The binder covers a patch of the STAS/SEC14 domain-containing protein from Owenweeksia hongkongensis where helices lie beside loops, mixing nonpolar side chains with charged ones. It is a 76-residue minibinder with three helices. All structures and outcomes here are computed, so none is an experimental finding.

Target sequence: MKHVFRILPEHKLIIELCGSSFGLDDYIEFKKREITHPDFNPEYDILSDLRCSNFTVPAKDVHKMVTFFKESIRLDIDRKGCLLTLEPLQTAYSMLFEKHMTDSIVTWKVCTTEVEALSWLHYPLSLTKLEEILEELKSESLM

Starting binder: MTIREFFRRPLRRVAREALQGPPRFTAEELASLLRSFDEYLDSLERAGPTDPEARRQYRRWQRLAEEEEAAEEEEE

Structure prediction before any mutation:
């Protein structure tokens, strides 16, 4: 599975489905594609679905992902991010990322259910719509 | 083993590896990370009874923790 995303201007939201192999270079290349997309808006909230990811980035390098994110996306407006996890290792990496992000304008939360993630983001769209988008992204990730 | 131990093992491994590179965490920063993890686990336990998805995931993790403990006992 490759990293894929959908930008939803009508919901002021970016949904990311992270791929099966999660390395530093893969992350950087993915974020570059996202931030150069015509619909990209740095003020949108983010839902990052990590439930299919096997992290290959060494934990000592997570700060490099954080630095890239902070340098690439500069905001004056608070926004929310959600990291959707399933496995213990996914959760551990997400909490490490969140810890490195505590001084940023983006408030991140690690969630393990879609309902928890939507609640954190104040339900920008319905659970049914979220699941439809994630299923479409999963198909796209396999192309 | 408990769900807390099952999740705490990967966190300890990730934290130990993170300390080998910059930026290094101080003892206070590491303690803060571990407190955040405990708060997450408390929240997960509270959500289980009221969220069917969380309940299914919690049962899955409990089974995996028991299987891991059983496998460790067989390696003697």
């Amino acid at each position: 599975m490759k990293h894929v995303f959908r930008i939803l201007p009508e919901h002021k939201l970016i949904i990311e489905l992270c791929g099966s192999s999660f390395g530093l270079d893969d992350y950087i290349e993915f974020k570059k594609r996202e931030i150069t997309h015509p619909d990209f808006n740095p003020e949108y909230d983010i839902l990052s679905d990590l439930r299919c990811s096997n992290f290959t980035v060494p934990a000592k390098d997570v700060h490099k992902m954080v630095t890239f994110f902070k340098e690439s996306i500069r905001l004056d407006i608070d926004r929310k991010g959600c990291l959707l996890t399933l496995e213990p290792l996914q959760t551990a990496y997400s909490m490490l990322f969140e810890k490195h992000m505590t001084d940023s304008i983006v408030t991140w939360k690690v969630c393990t259910t879609e309902v928890e993630a939507l609640s954190w983001l104040h339900y920008p769209l319905s659970l049914t719509k979220l699941e439809e988008i994630l299923e479409e992204l999963k198909s796209e990730s396999l192309m | 083993m408990t769900i807390r131990e099952f999740f705490r093992r990967p966190l300890r491994r990730v934290a130990r590896e993170a300390l080998q590179g910059p930026p290094r965490f101080t003892a206070e920063e590491l303690a803060s990370l571990l407190r955040s993890f405990d708060e997450y686990l408390d929240s997960l336990e509270r959500a289980g009874p009221t969220d069917p998805e969380a309940r299914r995931q919690y049962r899955r993790w409990q089974r995996l923790a028991e299987e891991e403990e059983a496998a460790e006992e067989e390696e003697e």

Each variant applies mutations to the baseline, the best binder so far, and is compared with it. The baseline changes only when a variant ranks higher.

Q: What happens with Pro23Leu, in the loop after the first helix, and Glu53Asn, in the third helix?

A: The variant ranks lower. Pro23 rests against target His100, while Glu53 forms a salt bridge with target Arg51 and touches Thr113. The variant has no reliable placement on the target, so its contacts cannot be read. Losing either loop stiffness or charge could be responsible.

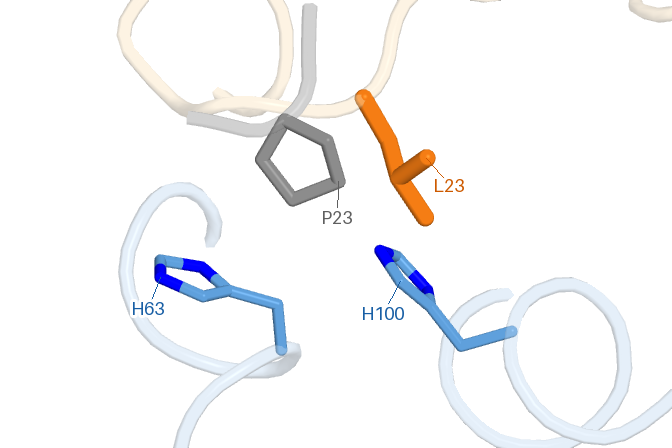
Pro23Leu is shown near His63 and His100, with the old side chain gray, the new one orange and target residues blue. Each close-up shows one of several predicted models, with close polar atoms joined by dashes; some don't hold up in repeat predictions, and the text doesn't count them.

Q: How do Leu11Glu, in the first helix, and Phe25Met, in the following loop, fare?

A: The prediction is about level. Glu11 gives up leucine's contact with target Ala92, and Met25 only grazes target Leu96, where phenylalanine lies against both Leu96 and His100. New contacts elsewhere, including a hydrogen bond from binder Ser36 to target Lys99, may compensate.

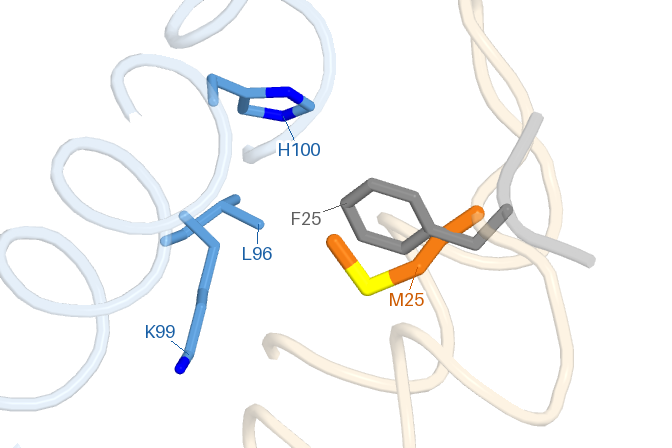
Phe25Met is shown with target Leu96, Lys99 and His100.

Q: What does Leu11Ile do?

A: The rank hardly moves. Isoleucine meets target Ala92 just as leucine does, so this spot seems to accept either shape.

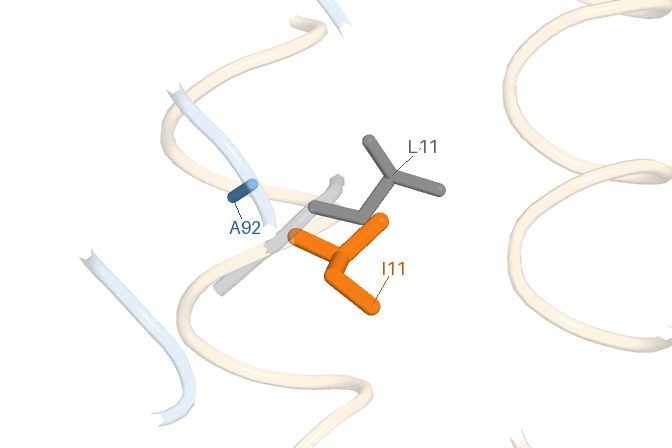
Leu11Ile appears beside target Ala92.

Q: What about Leu33Tyr and Tyr40Ala, both in the second helix?

A: The pair is predicted to bind worse. Tyr33 keeps leucine's contacts with target Met95 and Lys99, reaches Leu96 and hydrogen-bonds to the Ala92 backbone. Ala40, however, merely brushes Met95, where tyrosine covers target Thr91, Met95 and Thr112. That lost coverage may outweigh the gains, though neither mutation is tested alone.

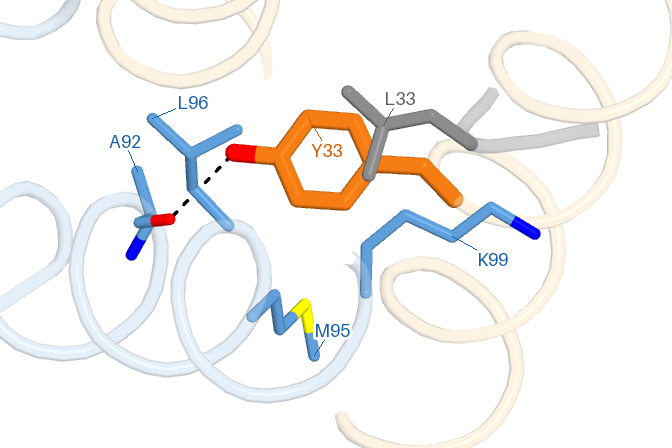
Leu33Tyr is drawn with target Ala92, Met95, Leu96 and Lys99.

Q: How does Phe37Leu, in the second helix, compare?

A: It comes out far ahead in the prediction and becomes the baseline. Both side chains sit against target Met95, and binder Tyr40 now also reaches target Cys111. So small a change in contacts does not explain the large gain. Perhaps the smaller leucine lets the helix settle more comfortably.

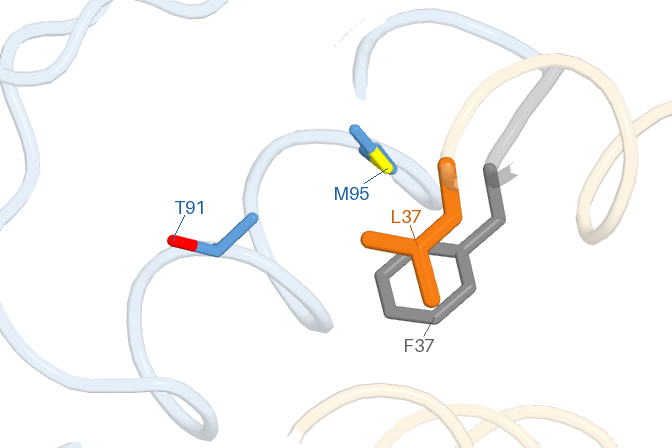
Phe37Leu is shown with target Thr91 and Met95.

Q: What follows from Ala18Gly, in the first helix?

A: The variant ranks far lower. Alanine's methyl group nestles against target Ala59 and Leu96, whereas glycine only skims Ala59 and Lys60. Binder Tyr40 also loses target Val110 and Cys111. Glycine probably both leaves a gap and loosens the helix.

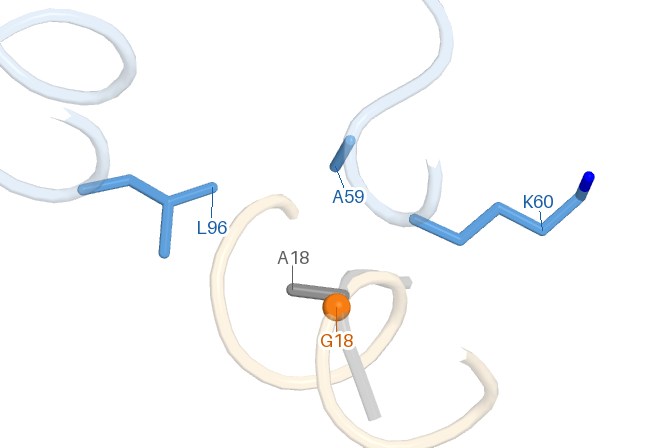
Ala18Gly appears with target Ala59, Lys60 and Leu96.

Q: What is the effect of Gln57Phe, in the third helix?

A: It comes out behind in the prediction. Phenylalanine keeps glutamine's contact with target Leu86 and adds Thr112, so the contacts do not account for the drop. A bulky ring may simply suit this partly polar spot poorly.

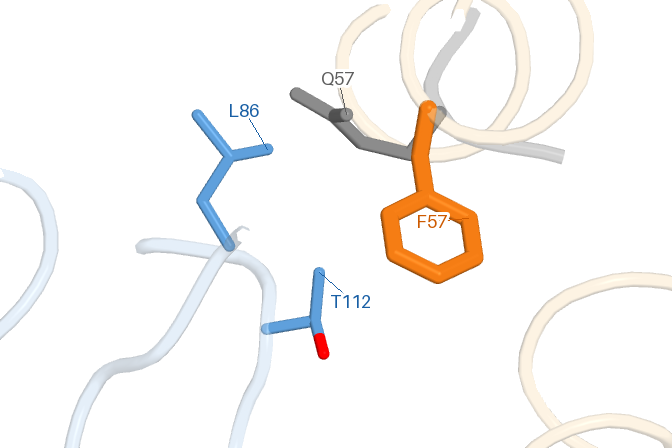
Gln57Phe is drawn with target Leu86 and Thr112.

Q: How does Leu11Tyr fare?

A: It is predicted to bind worse. Tyrosine extends past target Ala92 to Met95, but binder Leu33 loses Met95 and binder Ala18 loses target Ala59. Since the smaller replacements here were tolerated, the ring probably crowds its neighbors.

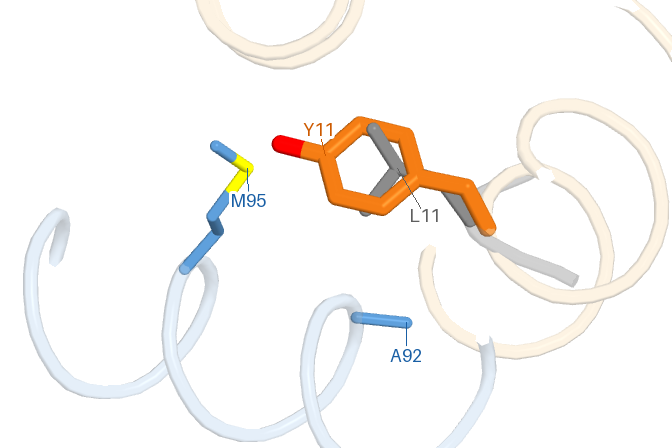
Leu11Tyr is shown with target Ala92 and Met95.

Q: What happens with Leu11Val and Pro23His?

A: The variant ranks about the same. Valine still touches target Ala92. His23 keeps proline's contact with target His63 but not His100, and the backbone of binder Pro22 loses its hydrogen bond to His63. These loop contacts appear dispensable in this combination.

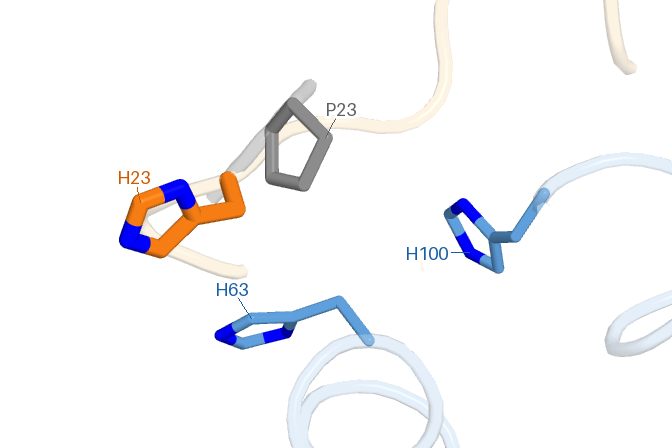
Pro23His appears with target His63 and His100.

Q: What do Tyr40Leu and Ser43Arg, a turn apart in the second helix, do?

A: Together they rank higher, and both are carried forward. Leu40 retains target Val110 and Thr112 while giving up Thr91, Met95 and Cys111. Ser43 hardly reaches target Glu116, but arginine forms a salt bridge with it and hydrogen-bonds to the Val110 backbone. These links plausibly outweigh lying against the target's likewise positive Lys109, although the credit belongs to the pair.

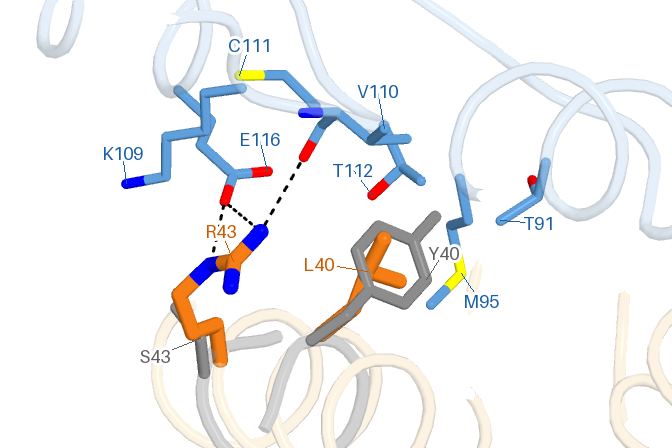
Tyr40Leu and Ser43Arg are shown with target Thr91, Met95, Lys109, Val110, Cys111, Thr112 and Glu116.

Q: What about Arg43Ala with Gln57Ile?

A: This variant falls far behind in the prediction. Ala43 makes no lasting contact, forfeiting arginine's salt bridge and hydrogen bond. Ile57 touches target Leu86 as glutamine does, while binder Asp51 lets go of target Thr113. The result fits a useful role for Arg43, but isoleucine may share the blame.

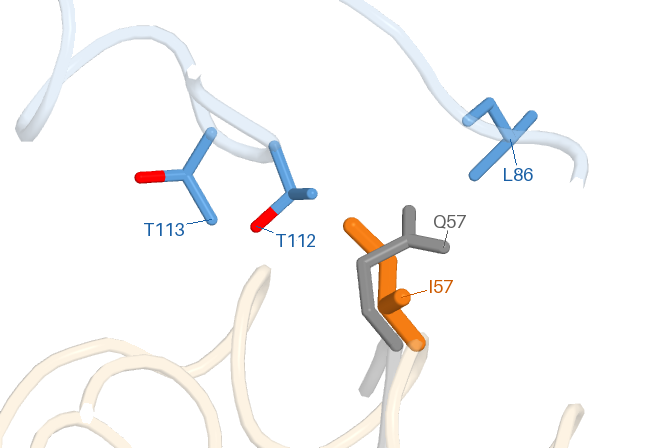
Gln57Ile is drawn with target Leu86, Thr112 and Thr113.

Q: How do Glu29Asp, in the second helix, and Arg60Tyr, in the third, compare?

A: They are predicted to bind better, and both join the baseline. Glu29 only leans on target Lys99, whereas the shorter aspartate forms a salt bridge with it. Tyr60 trades arginine's salt bridge to target Glu87 for a hydrogen bond and lies against Leu86 and Glu87. Binder Gln57 also gains a hydrogen bond to target Thr112. Either mutation, or both, could supply the gain.

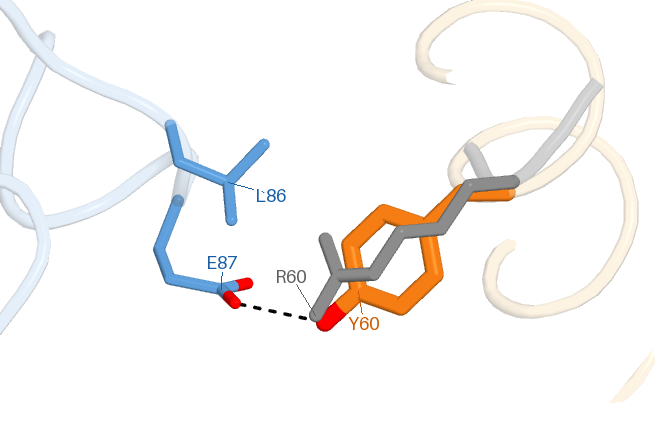
Arg60Tyr appears with target Leu86 and Glu87.

Q: What follows from Pro10Thr, in the first helix, and Gln57Lys?

A: The variant ranks lower. Threonine preserves proline's contacts with target Pro88 and Leu89. Lys57 hydrogen-bonds to the backbone of target Thr85 and Thr112, but lacks glutamine's additional bond to Thr112 and puts positive charge near target Arg51. Repulsion may contribute, as may binder Val14 slipping off target Ala59 and Leu96.

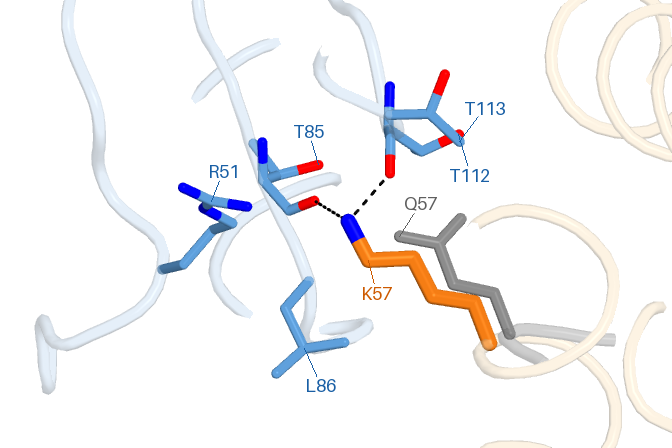
Gln57Lys is shown with target Arg51, Thr85, Leu86, Thr112 and Thr113.

Q: What is the effect of Leu33Ile with Glu53Pro?

A: Predicted binding is much worse. Ile33 keeps target Met95 and Lys99 and adds Leu96. Pro53 loses glutamate's salt bridge to target Arg51, its contact with Thr113 and its hydrogen bond to the Glu114 backbone. Proline can also distort a helix, making it the likelier cause, though it is not isolated.

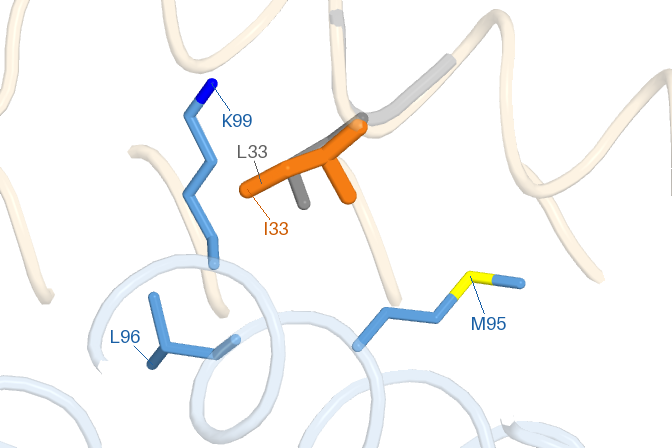
Leu33Ile is drawn with target Met95, Leu96 and Lys99.

Q: What does Ala47Gln, in the second helix, do?

A: The prediction is essentially unchanged. Alanine has no stable contact and glutamine only just reaches target Glu116, suggesting a position on the fringe of the interface.

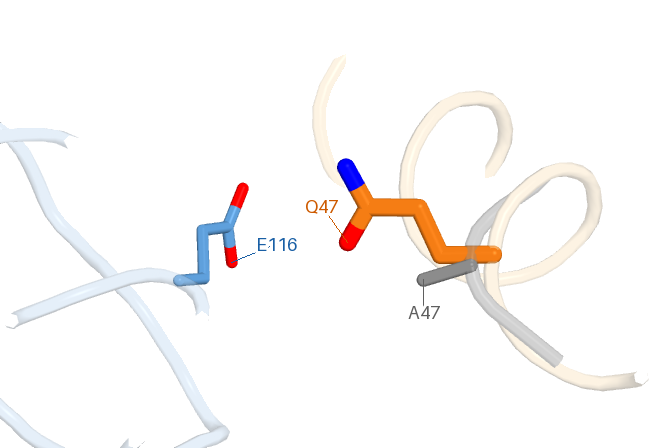
Ala47Gln appears beside target Glu116.

Q: How does Trp61Leu, in the third helix, fare?

A: It ranks about level. Leucine still touches target Leu86 but loses tryptophan's hydrogen bond to that residue's backbone and its contact with Thr112. With other contacts both gained and lost, the large ring seems replaceable.

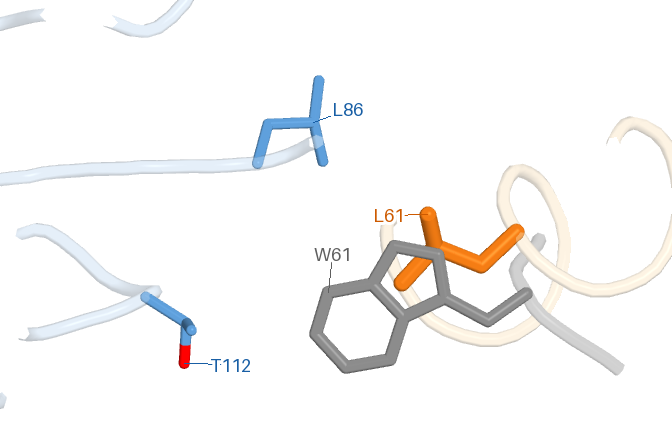
Trp61Leu is shown with target Leu86 and Thr112.

Q: What happens with Glu53Lys and Leu64Ile, both in the third helix?

A: The rank stays much the same. Glu53 pairs with target Arg51 but sits near the negative Glu114; lysine instead forms salt bridges with target Glu114 and Glu131. Either charge can evidently find a partner. Ile64 loses only leucine's faint touch on target Glu87.

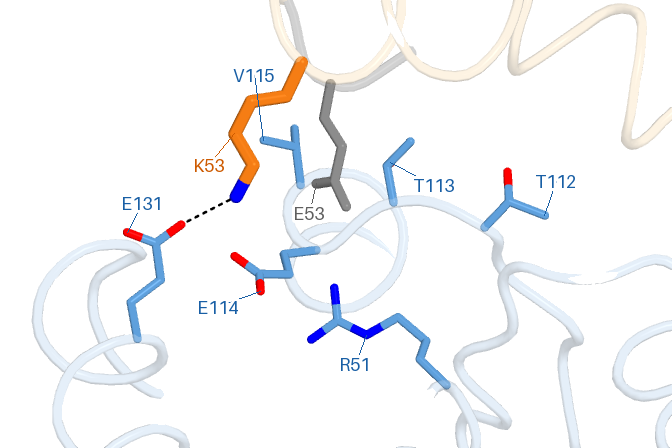
Glu53Lys is drawn with target Arg51, Thr112, Thr113, Glu114, Val115 and Glu131.

Q: What about Tyr60Leu?

A: It ranks far lower. Tyrosine's packing against target Leu86 and Glu87 disappears, along with its hydrogen bond to Glu87. Leucine lies against target Val110 and Thr112 instead, and the first helix loses contacts too, suggesting that the binder shifts. Arginine and tyrosine both offer Glu87 a polar partner, which leucine cannot.

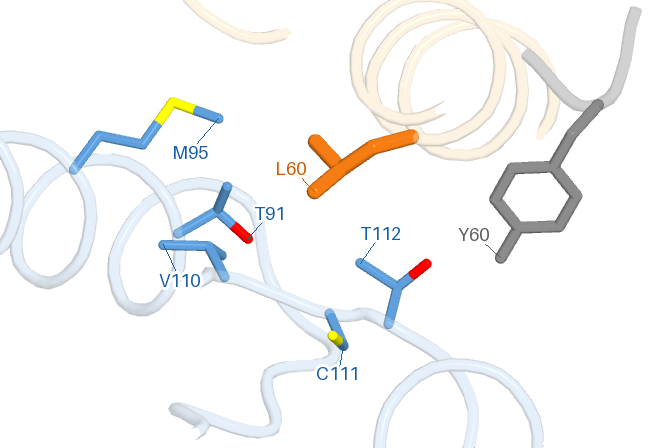
Tyr60Leu is shown with target Thr91, Met95, Val110, Cys111 and Thr112, with the old binder laid onto the new pose.

The best design carries Glu29Asp, Phe37Leu, Tyr40Leu, Ser43Arg and Arg60Tyr. It ranks far higher than the start, and its interface is predicted with confidence.

Final binder: MTIREFFRRPLRRVAREALQGPPRFTAEDLASLLRSLDELLDRLERAGPTDPEARRQYRYWQRLAEEEEAAEEEEE

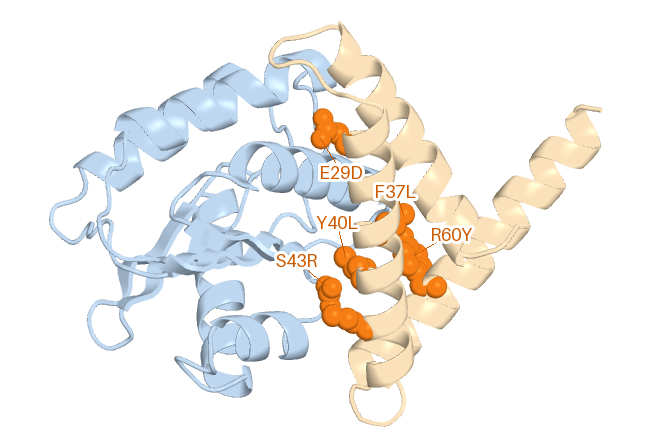
The whole final complex is shown with the target pale blue, the binder pale orange and the side chains that differ from the start as orange spheres.

The predictions favor a binder that covers the target's nonpolar helical face, from Pro88 to Leu96, with modestly sized side chains. The clearest single-mutation evidence supports leucine over phenylalanine at binder position 37, against target Met95, and alanine over glycine at 18, against target Leu96. Binder Val14 and Leu33, with Leu40 on target Met95 and Val110, extend this cover.

Around that core, the predictions favor matched polar partners: binder Tyr60 for target Glu87, Gln57 for target Thr112, Arg43 for target Glu116 and Asp29 for target Lys99. Support for the last two comes only from paired mutations. Binder position 53 appears to accept either charge, and positions 47 and 61 allow some freedom.

The changes to avoid, according to the predictions, are glycine at binder position 18, aromatic rings at 11 and 57, and leucine at 60. Paired mutations also cast doubt on alanine at 40 or 43, proline or asparagine at 53, and isoleucine or lysine at 57.